Q: What is the target?

A: It is a cyclic nucleotide-binding domain-containing protein from Chloroflexota, possibly just one domain of it. The binder is a 68-residue minibinder.

Q: Here is the target sequence: MATPQIIEALERCELFSTVDPRGIEEIARLCTVETCGAGDTVTHQGEFSRRVYLIAEGQVAIVRSVNLGGREATMTIEILGRGRGFGCASILCDPCSVTASAVCQKPTTLVSLEGADLRDIMEAHPAMGFKVMERLAQILVNRLRAAYGAMDTFR

And here is the starting binder: LREKIEKLKEILKSRNAPEVYIEEIEKAENKEELKIIVRFLIFYFYQNNEDDEESLEKLKKELIKLLQ

Here is the predicted structure of the unmutated complex.
């Protein structure tokens, strides 16, 4: 039995924006709810993760630790609010290497599920699975464009 | 170097960049560190795309000119 909080988070999520109510209900049964406080790290750069996270409320910064010639710096590469997700690579990898840490910037409510379980639902429902994968691909293409924009700086 | 840092900080504050970038720029010891930090900043602005692409390209050119 899925709670209204989980259903609402899924309905607002960019990744599942084209999934009908029956699909949302199936995905919701796989979800759990977590909370984190300001400064808490949900996924750590350099570790592995199997979970997809959706922000039901609050704010998460995606940060990378980098070495600047003898000192470490922490760079914020993205700020995510309600309706956004992270760890979506877990749909494709089991487990996935985490390339940037996810740090809650204020009290945050997360809805999460196993990427492999989501993948199983998508494979059982190919039309829905295609729509979800299409959204994921769009997210990844946008990230690639941002990376190229940054790489071309100072050429 | 100090002059470039102060100019960068002004640009970042006017654009509401995350405070971490202002802190890291202040600690920079040479131009190469500034270039690395600015690459991440440009990624951030493209990824958090409230600005149109033309505005982002102008900012990118301004930052490149400042750091050579």
């Amino acid at each position: 039995m899925a709670t209204p909080q989980i259903i609402e988070a899924l309905e607002r999520c960019e990744l599942f924006s084209t999934v009908d109510p029956r699909g949302i209900e199936e995905i919701a049964r796989l979800c759990t709810v977590e909370t984190c406080g300001a400064g808490d790290t949900v996924t750590h750069q350099g570790e592995f993760s199997r979970r997809v996270y959706l922000i039901a409320e609050g704010q998460v910064a995606i940060v990378r630790s980098v070495n600047l010639g003898g000192r470490e710096a922490t760079m914020t590469i993205e700020i995510l609010g309600r309706g956004r997700g992270f760890g979506c690579a877990s749909i494709l990898c089991d487990p996935c290497s985490v390339t940037a840490s996810a740090v809650c910037q204020k009290p945050t409510t997360l809805v999460s599920l196993e990427g492999a379980d989501l993948r199983d639902i998508m494979e059982a429902h190919p039309a829905m699975g295609f729509k979800v994968m299409e959204r994921l691909a769009q997210i990844l293409v946008n990230r690639l464009r941002a990376a190229y924009g940054a790489m071309d700086t100072f050429r | 170097l100090r002059e470039k840092i102060e100019k960068l900080k002004e640009i970042l504050k006017s654009r509401n960049a995350p405070e971490v970038y202002i802190e890291e720029i202040e600690k920079a010891e040479n131009k190469e560190e500034l270039k690395i930090i600015v690459r991440f900043l440009i990624f951030y602005f493209y990824q958090n795309n409230e600005d149109d692409e033309e505005s982002l390209e102008k900012l990118k050119k301004e930052l490149i000119k400042l750091l050579q």

Where do they meet?

A: The site spans the target's strands and loop from R64 to I79, and its helical stretch from N142 to T153, followed by F154. The binder faces it mainly with helices 2 and 3. All structures and binding changes here come from a computer model's assessment of predicted interfaces, not from measurement. Each candidate is compared with the reference, the best design so far.

Q: In binder helix 2, V20 only grazes target T74 and T76. Does V20D leave predicted binding intact?

A: Yes, and it improves it, so this candidate becomes the reference. D20 lies against target M75 and T76 and hydrogen-bonds to T76's side chain and backbone. Binder E24 also trades its M75 contact for a hydrogen bond to the T74 backbone. The carboxylate probably satisfies polar groups on this strand that valine cannot.

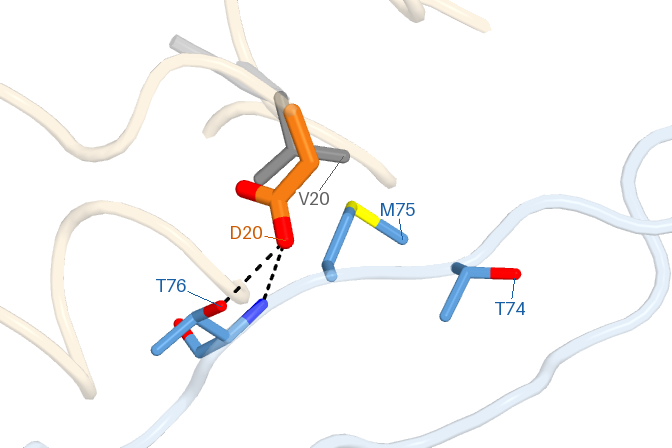
V20D beside target T74, M75 and T76, with the old side chain gray, the new one orange and target residues blue. Each close-up shows one of several predicted models, with close polar atoms joined by dashes; the description keeps to bonds found in a majority of the models.

Q: In binder helix 4, K60 hydrogen-bonds to the backbone of target G149. Does the K60R candidate show enhanced predicted affinity over the reference?

A: No, it is comparable, and K60 stays. Arginine loses that bond and merely brushes target G149, D152 and T153, suggesting the bond contributes little.

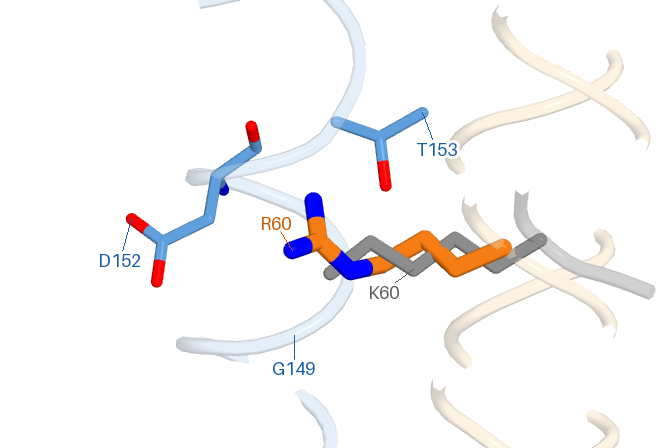
K60R with target G149, D152 and T153.

Q: Binder Q47, in helix 3, touches and hydrogen-bonds to target E78. Weaker or stronger in the model: the binder with Q47L?

A: Neither, so Q47 remains. Leucine gives up the hydrogen bond but contacts target E78, R143 and A146. The wider packing may offset the loss.

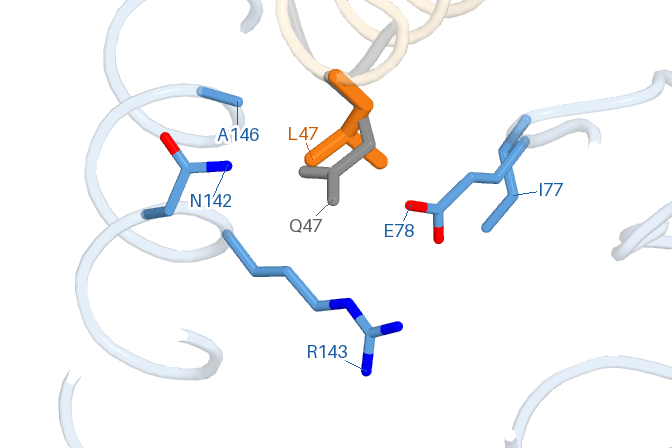
Q47L with target E78, R143 and A146.

Q: E33, in the same helix, rests on target L68 and forms a salt bridge with R71. Following E33W, how does predicted binding compare with the reference?

A: It is comparable, and the edit is dropped. Tryptophan covers target L68, G69 and R71, plausibly making up in buried surface what it loses in charge pairing.

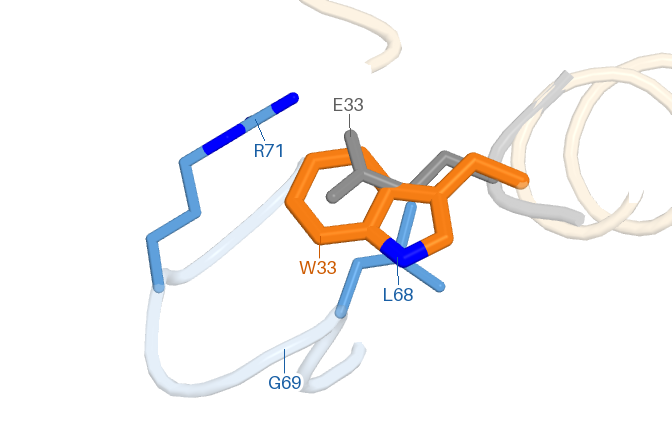
E33W with target L68, G69 and R71.

Q: Also in helix 3, binder I36 contacts target L68, and Y44 contacts T76, I77 and E78. Do I36M and Y44F together leave predicted binding intact?

A: Yes, and they improve it, so both enter the reference. M36 stays on target L68, while F44 keeps tyrosine's contacts and adds I79. Flexible methionine may fit better, or the ring may settle better without its hydroxyl. Neither edit appears alone, so the credit cannot be assigned.

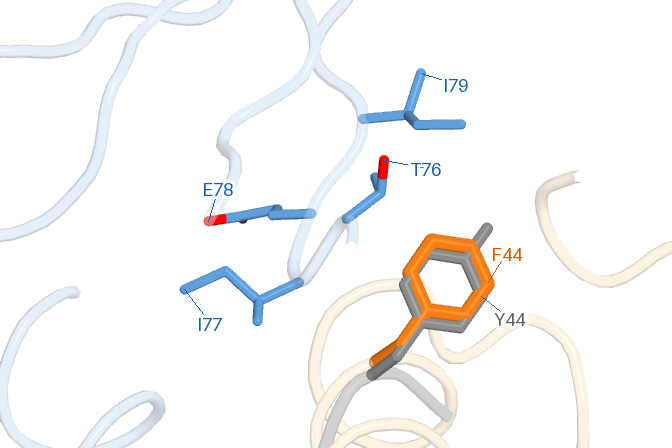
Y44F with target T76, I77, E78 and I79.

Q: Binder Y46, further along helix 3, sits against target A146. Does the Y46K candidate show enhanced predicted affinity?

A: Yes, enhanced, and it becomes the reference. Lysine still touches only A146. Elsewhere, binder R39 gains packing and a backbone hydrogen bond with target M151, while Q47 and K60 lose their hydrogen bonds. Removing the ring may let the helix settle differently, but the contacts offer no clear explanation.

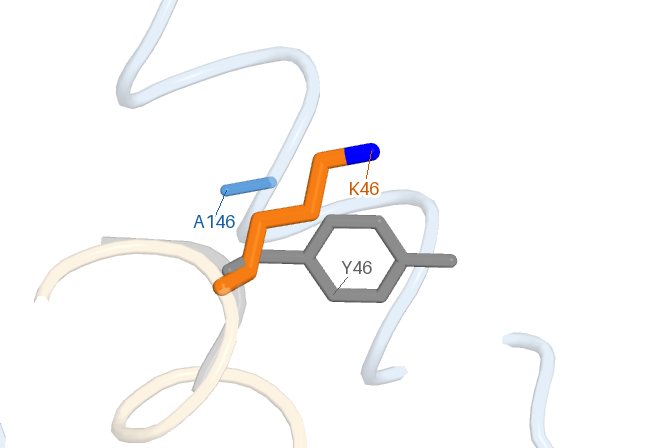
Y46K with target A146.

Q: Binder M36 leans on target L68. Weaker or stronger in the model: the binder with M36R?

A: Weaker, so M36 stays. Arginine still touches L68 and hydrogen-bonds to the backbone of target N67, but binder E33 loses contact with L68, and F40 with R64. A charged group probably suits this leucine's surroundings less well than a nonpolar one.

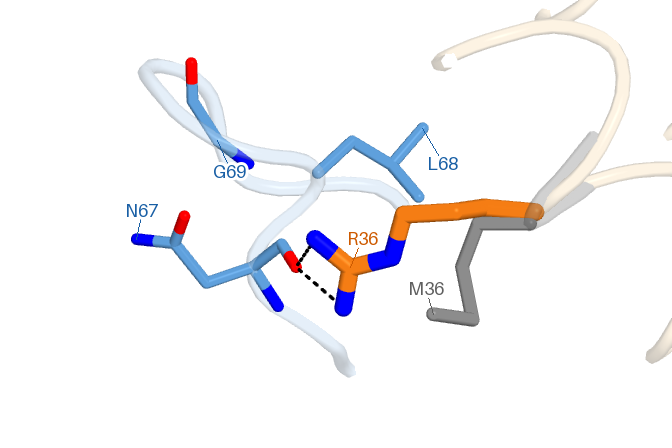
M36R with target N67, L68 and G69.

Q: In helix 3, binder R39 contacts target A150, M151 and F154, with a hydrogen bond to M151's backbone. K60 now only skims G149 and T153. Following R39I and K60R together, how does predicted binding compare?

A: It is comparable, and neither is kept. I39 holds on to target A150 and F154 but loses M151, while R60 settles against T153. The edits could each be neutral, or could cancel.

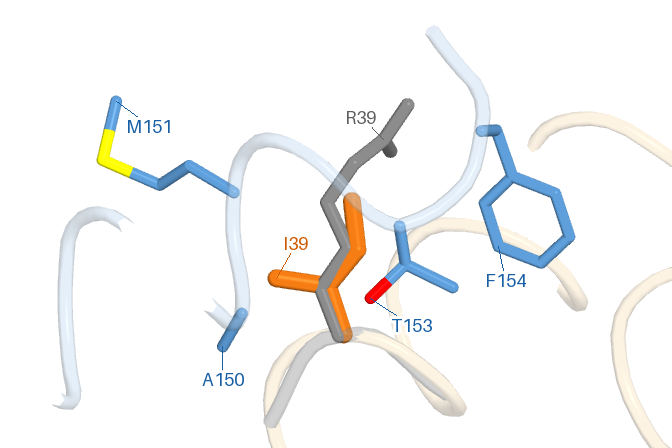
R39I with target A150, M151, T153 and F154.

Q: Does R39I alone, replacing that same arginine on target A150, M151 and F154, leave predicted binding intact?

A: Yes, essentially untouched, and the reference stands. Isoleucine again contacts just A150 and F154. Nonpolar packing seems sufficient here, which makes the M151 bond a doubtful explanation for the Y46K gain.

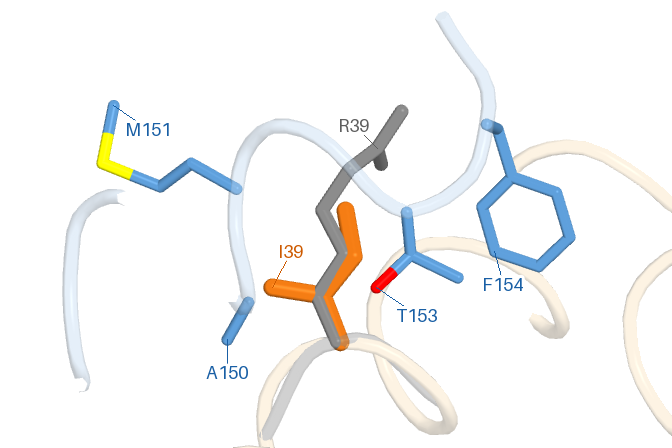
R39I alone, with target A150, M151, T153 and F154.

Q: Binder K27, in helix 2, touches target R71, putting like charges close together. Does the K27R candidate show enhanced predicted affinity?

A: No, it is comparable, so K27 stays. Arginine preserves both the contact and the like-charge pairing, which probably explains why little changes.

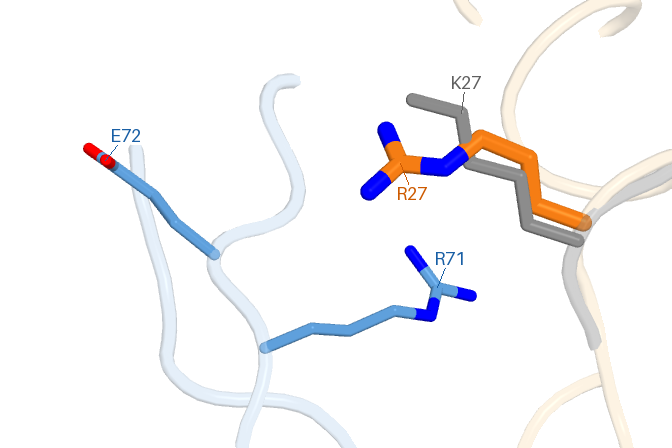
K27R with target R71 and E72.

Q: The binder's last residue, Q68, has no lasting contact with the target. Weaker or stronger in the model: the binder with Q68N?

A: Neither, and Q68 is retained. Asparagine makes no lasting contact either, so shortening this side chain presumably matters little.

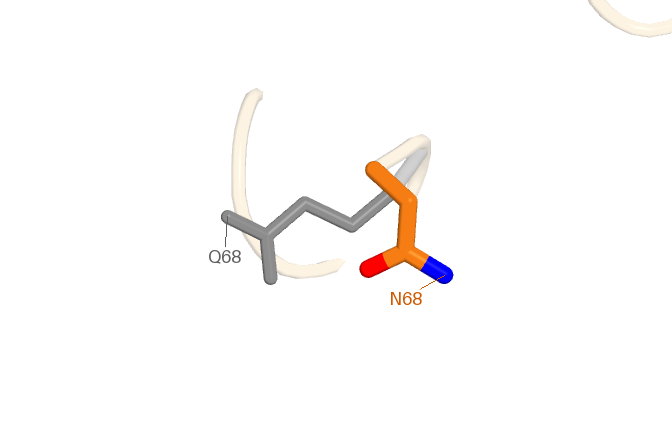
Q68N, with no target residue near enough to draw.

Q: Binder F40, in mid-helix 3, nestles against target R64, V66, M75 and I77. Following F40T, how does predicted binding compare?

A: It is worse than the reference, which keeps F40. Threonine reaches only M75. A small, partly polar side chain likely leaves bare the largely hydrophobic patch that the ring covers.

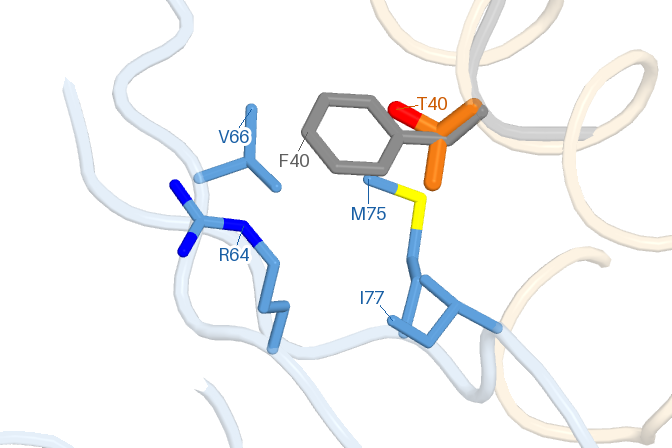
F40T with target R64, V66, M75 and I77.

Q: Binder D20 lies on target M75 and T76, hydrogen-bonding to the latter. Does D20P leave predicted binding intact?

A: No, it impairs binding in the model, so D20 stays. Like the original valine, proline only grazes target T74 and T76. Neither side chain can hydrogen-bond, which supports the idea that aspartate's polar contacts matter.

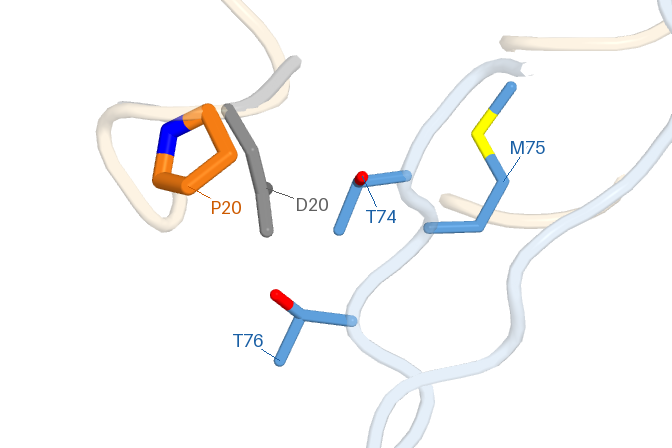
D20P with target T74, M75 and T76.

Q: Binder K35, in helix 3, touches target F154. Does the K35F candidate show enhanced predicted affinity?

A: No, diminished, and K35 remains. Phenylalanine also touches F154, with small gains and losses elsewhere. The contacts do not explain the decline, but pairing aromatic rings is no guarantee of improvement.

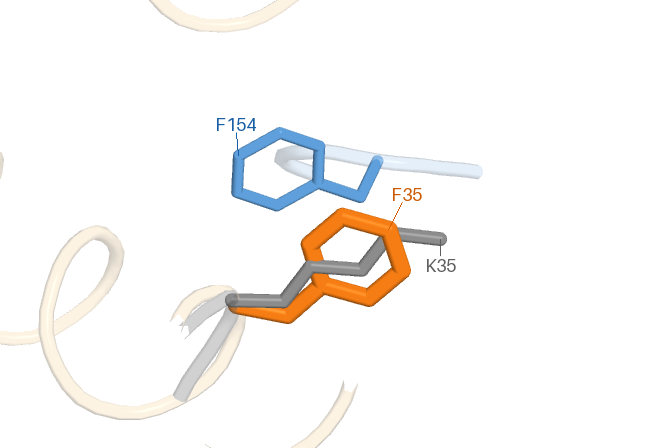
K35F with target F154.

Q: Binder E29, in a loop, has no stable target contact, while M36 rests on target L68. Weaker or stronger in the model: the binder with E29S and M36R?

A: Weaker, so both are discarded. S29 stays out of contact. R36 touches target L68 and hydrogen-bonds to its backbone, and binder F40 again loses R64. Since M36R alone is also predicted to weaken binding, it is the likelier cause.

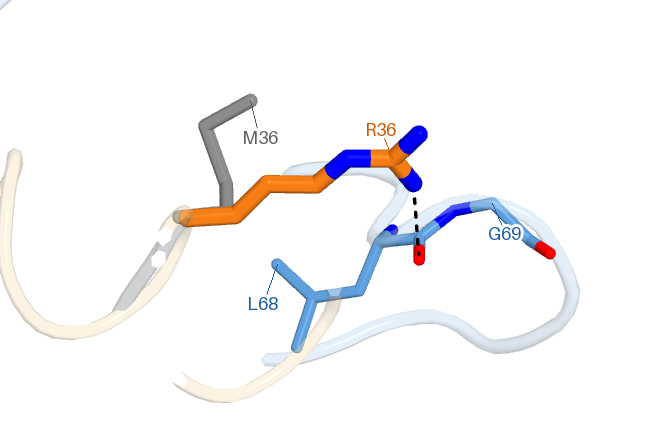
M36R with target L68 and G69.

Q: Binder P18, in the loop before helix 2, sits on target T76. Following P18K, how does predicted binding compare?

A: It is worse, and P18 stays. Lysine contacts target T76 and I79 and hydrogen-bonds to Q105, but binder D20 loses its packing against T76. Proline's rigidity may help hold D20 in place.

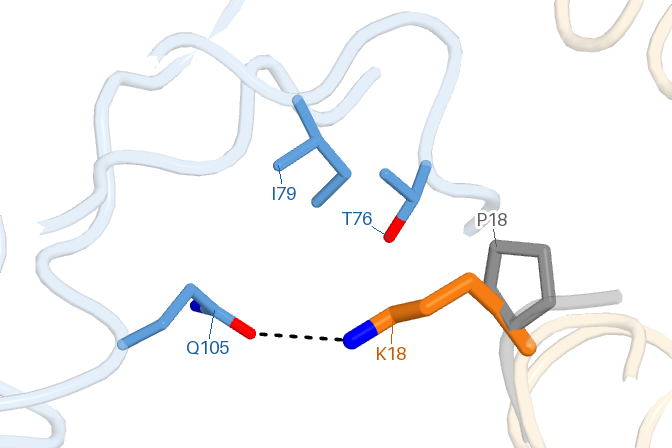
P18K with target T76, I79 and Q105.

Q: Which design is best overall?

A: The one carrying V20D, I36M, Y44F and Y46K. It is predicted to bind far better than the start, with a confidently modelled interface.

Its sequence is: LREKIEKLKEILKSRNAPEDYIEEIEKAENKEELKMIVRFLIFFFKQNNEDDEESLEKLKKELIKLLQ

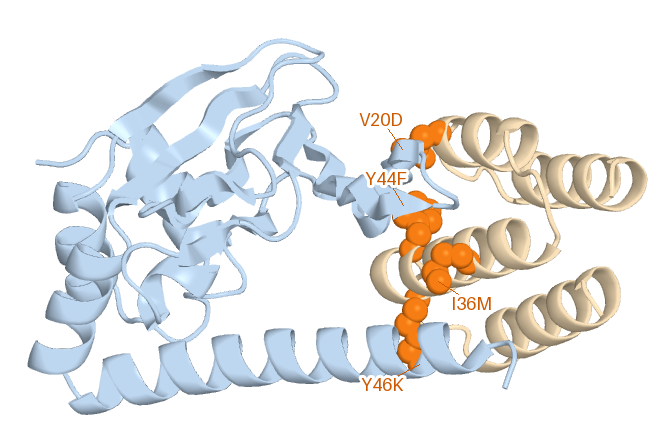
The final complex, with the target pale blue, the binder pale orange and side chains that differ from the start as orange spheres.

Q: What does this target want from a binder?

A: The predictions favor hydrogen bonding to the target strand around T76, supplied by aspartate at binder position 20, with proline at 18 nearby. They favor a large hydrophobic ring at 40, over target V66, M75 and I77. Methionine at 36, on target L68, and phenylalanine at 44, on T76 to I79, are favored as a pair. At 46, facing target A146, lysine is preferred to tyrosine.

Binder Y21, E24, F43 and N48 also line the modelled interface, as do V38, I64 and L67 around target F154, but their importance is untested. Positions 27, 33, 39, 47, 60 and 68 tolerate the edits tried.

The predictions argue against threonine at 40, valine or proline at 20, arginine at 36, phenylalanine at 35 and lysine at 18. Those at 36 and 18 show that a new hydrogen bond can accompany weaker predicted binding, perhaps because neighboring packing suffers.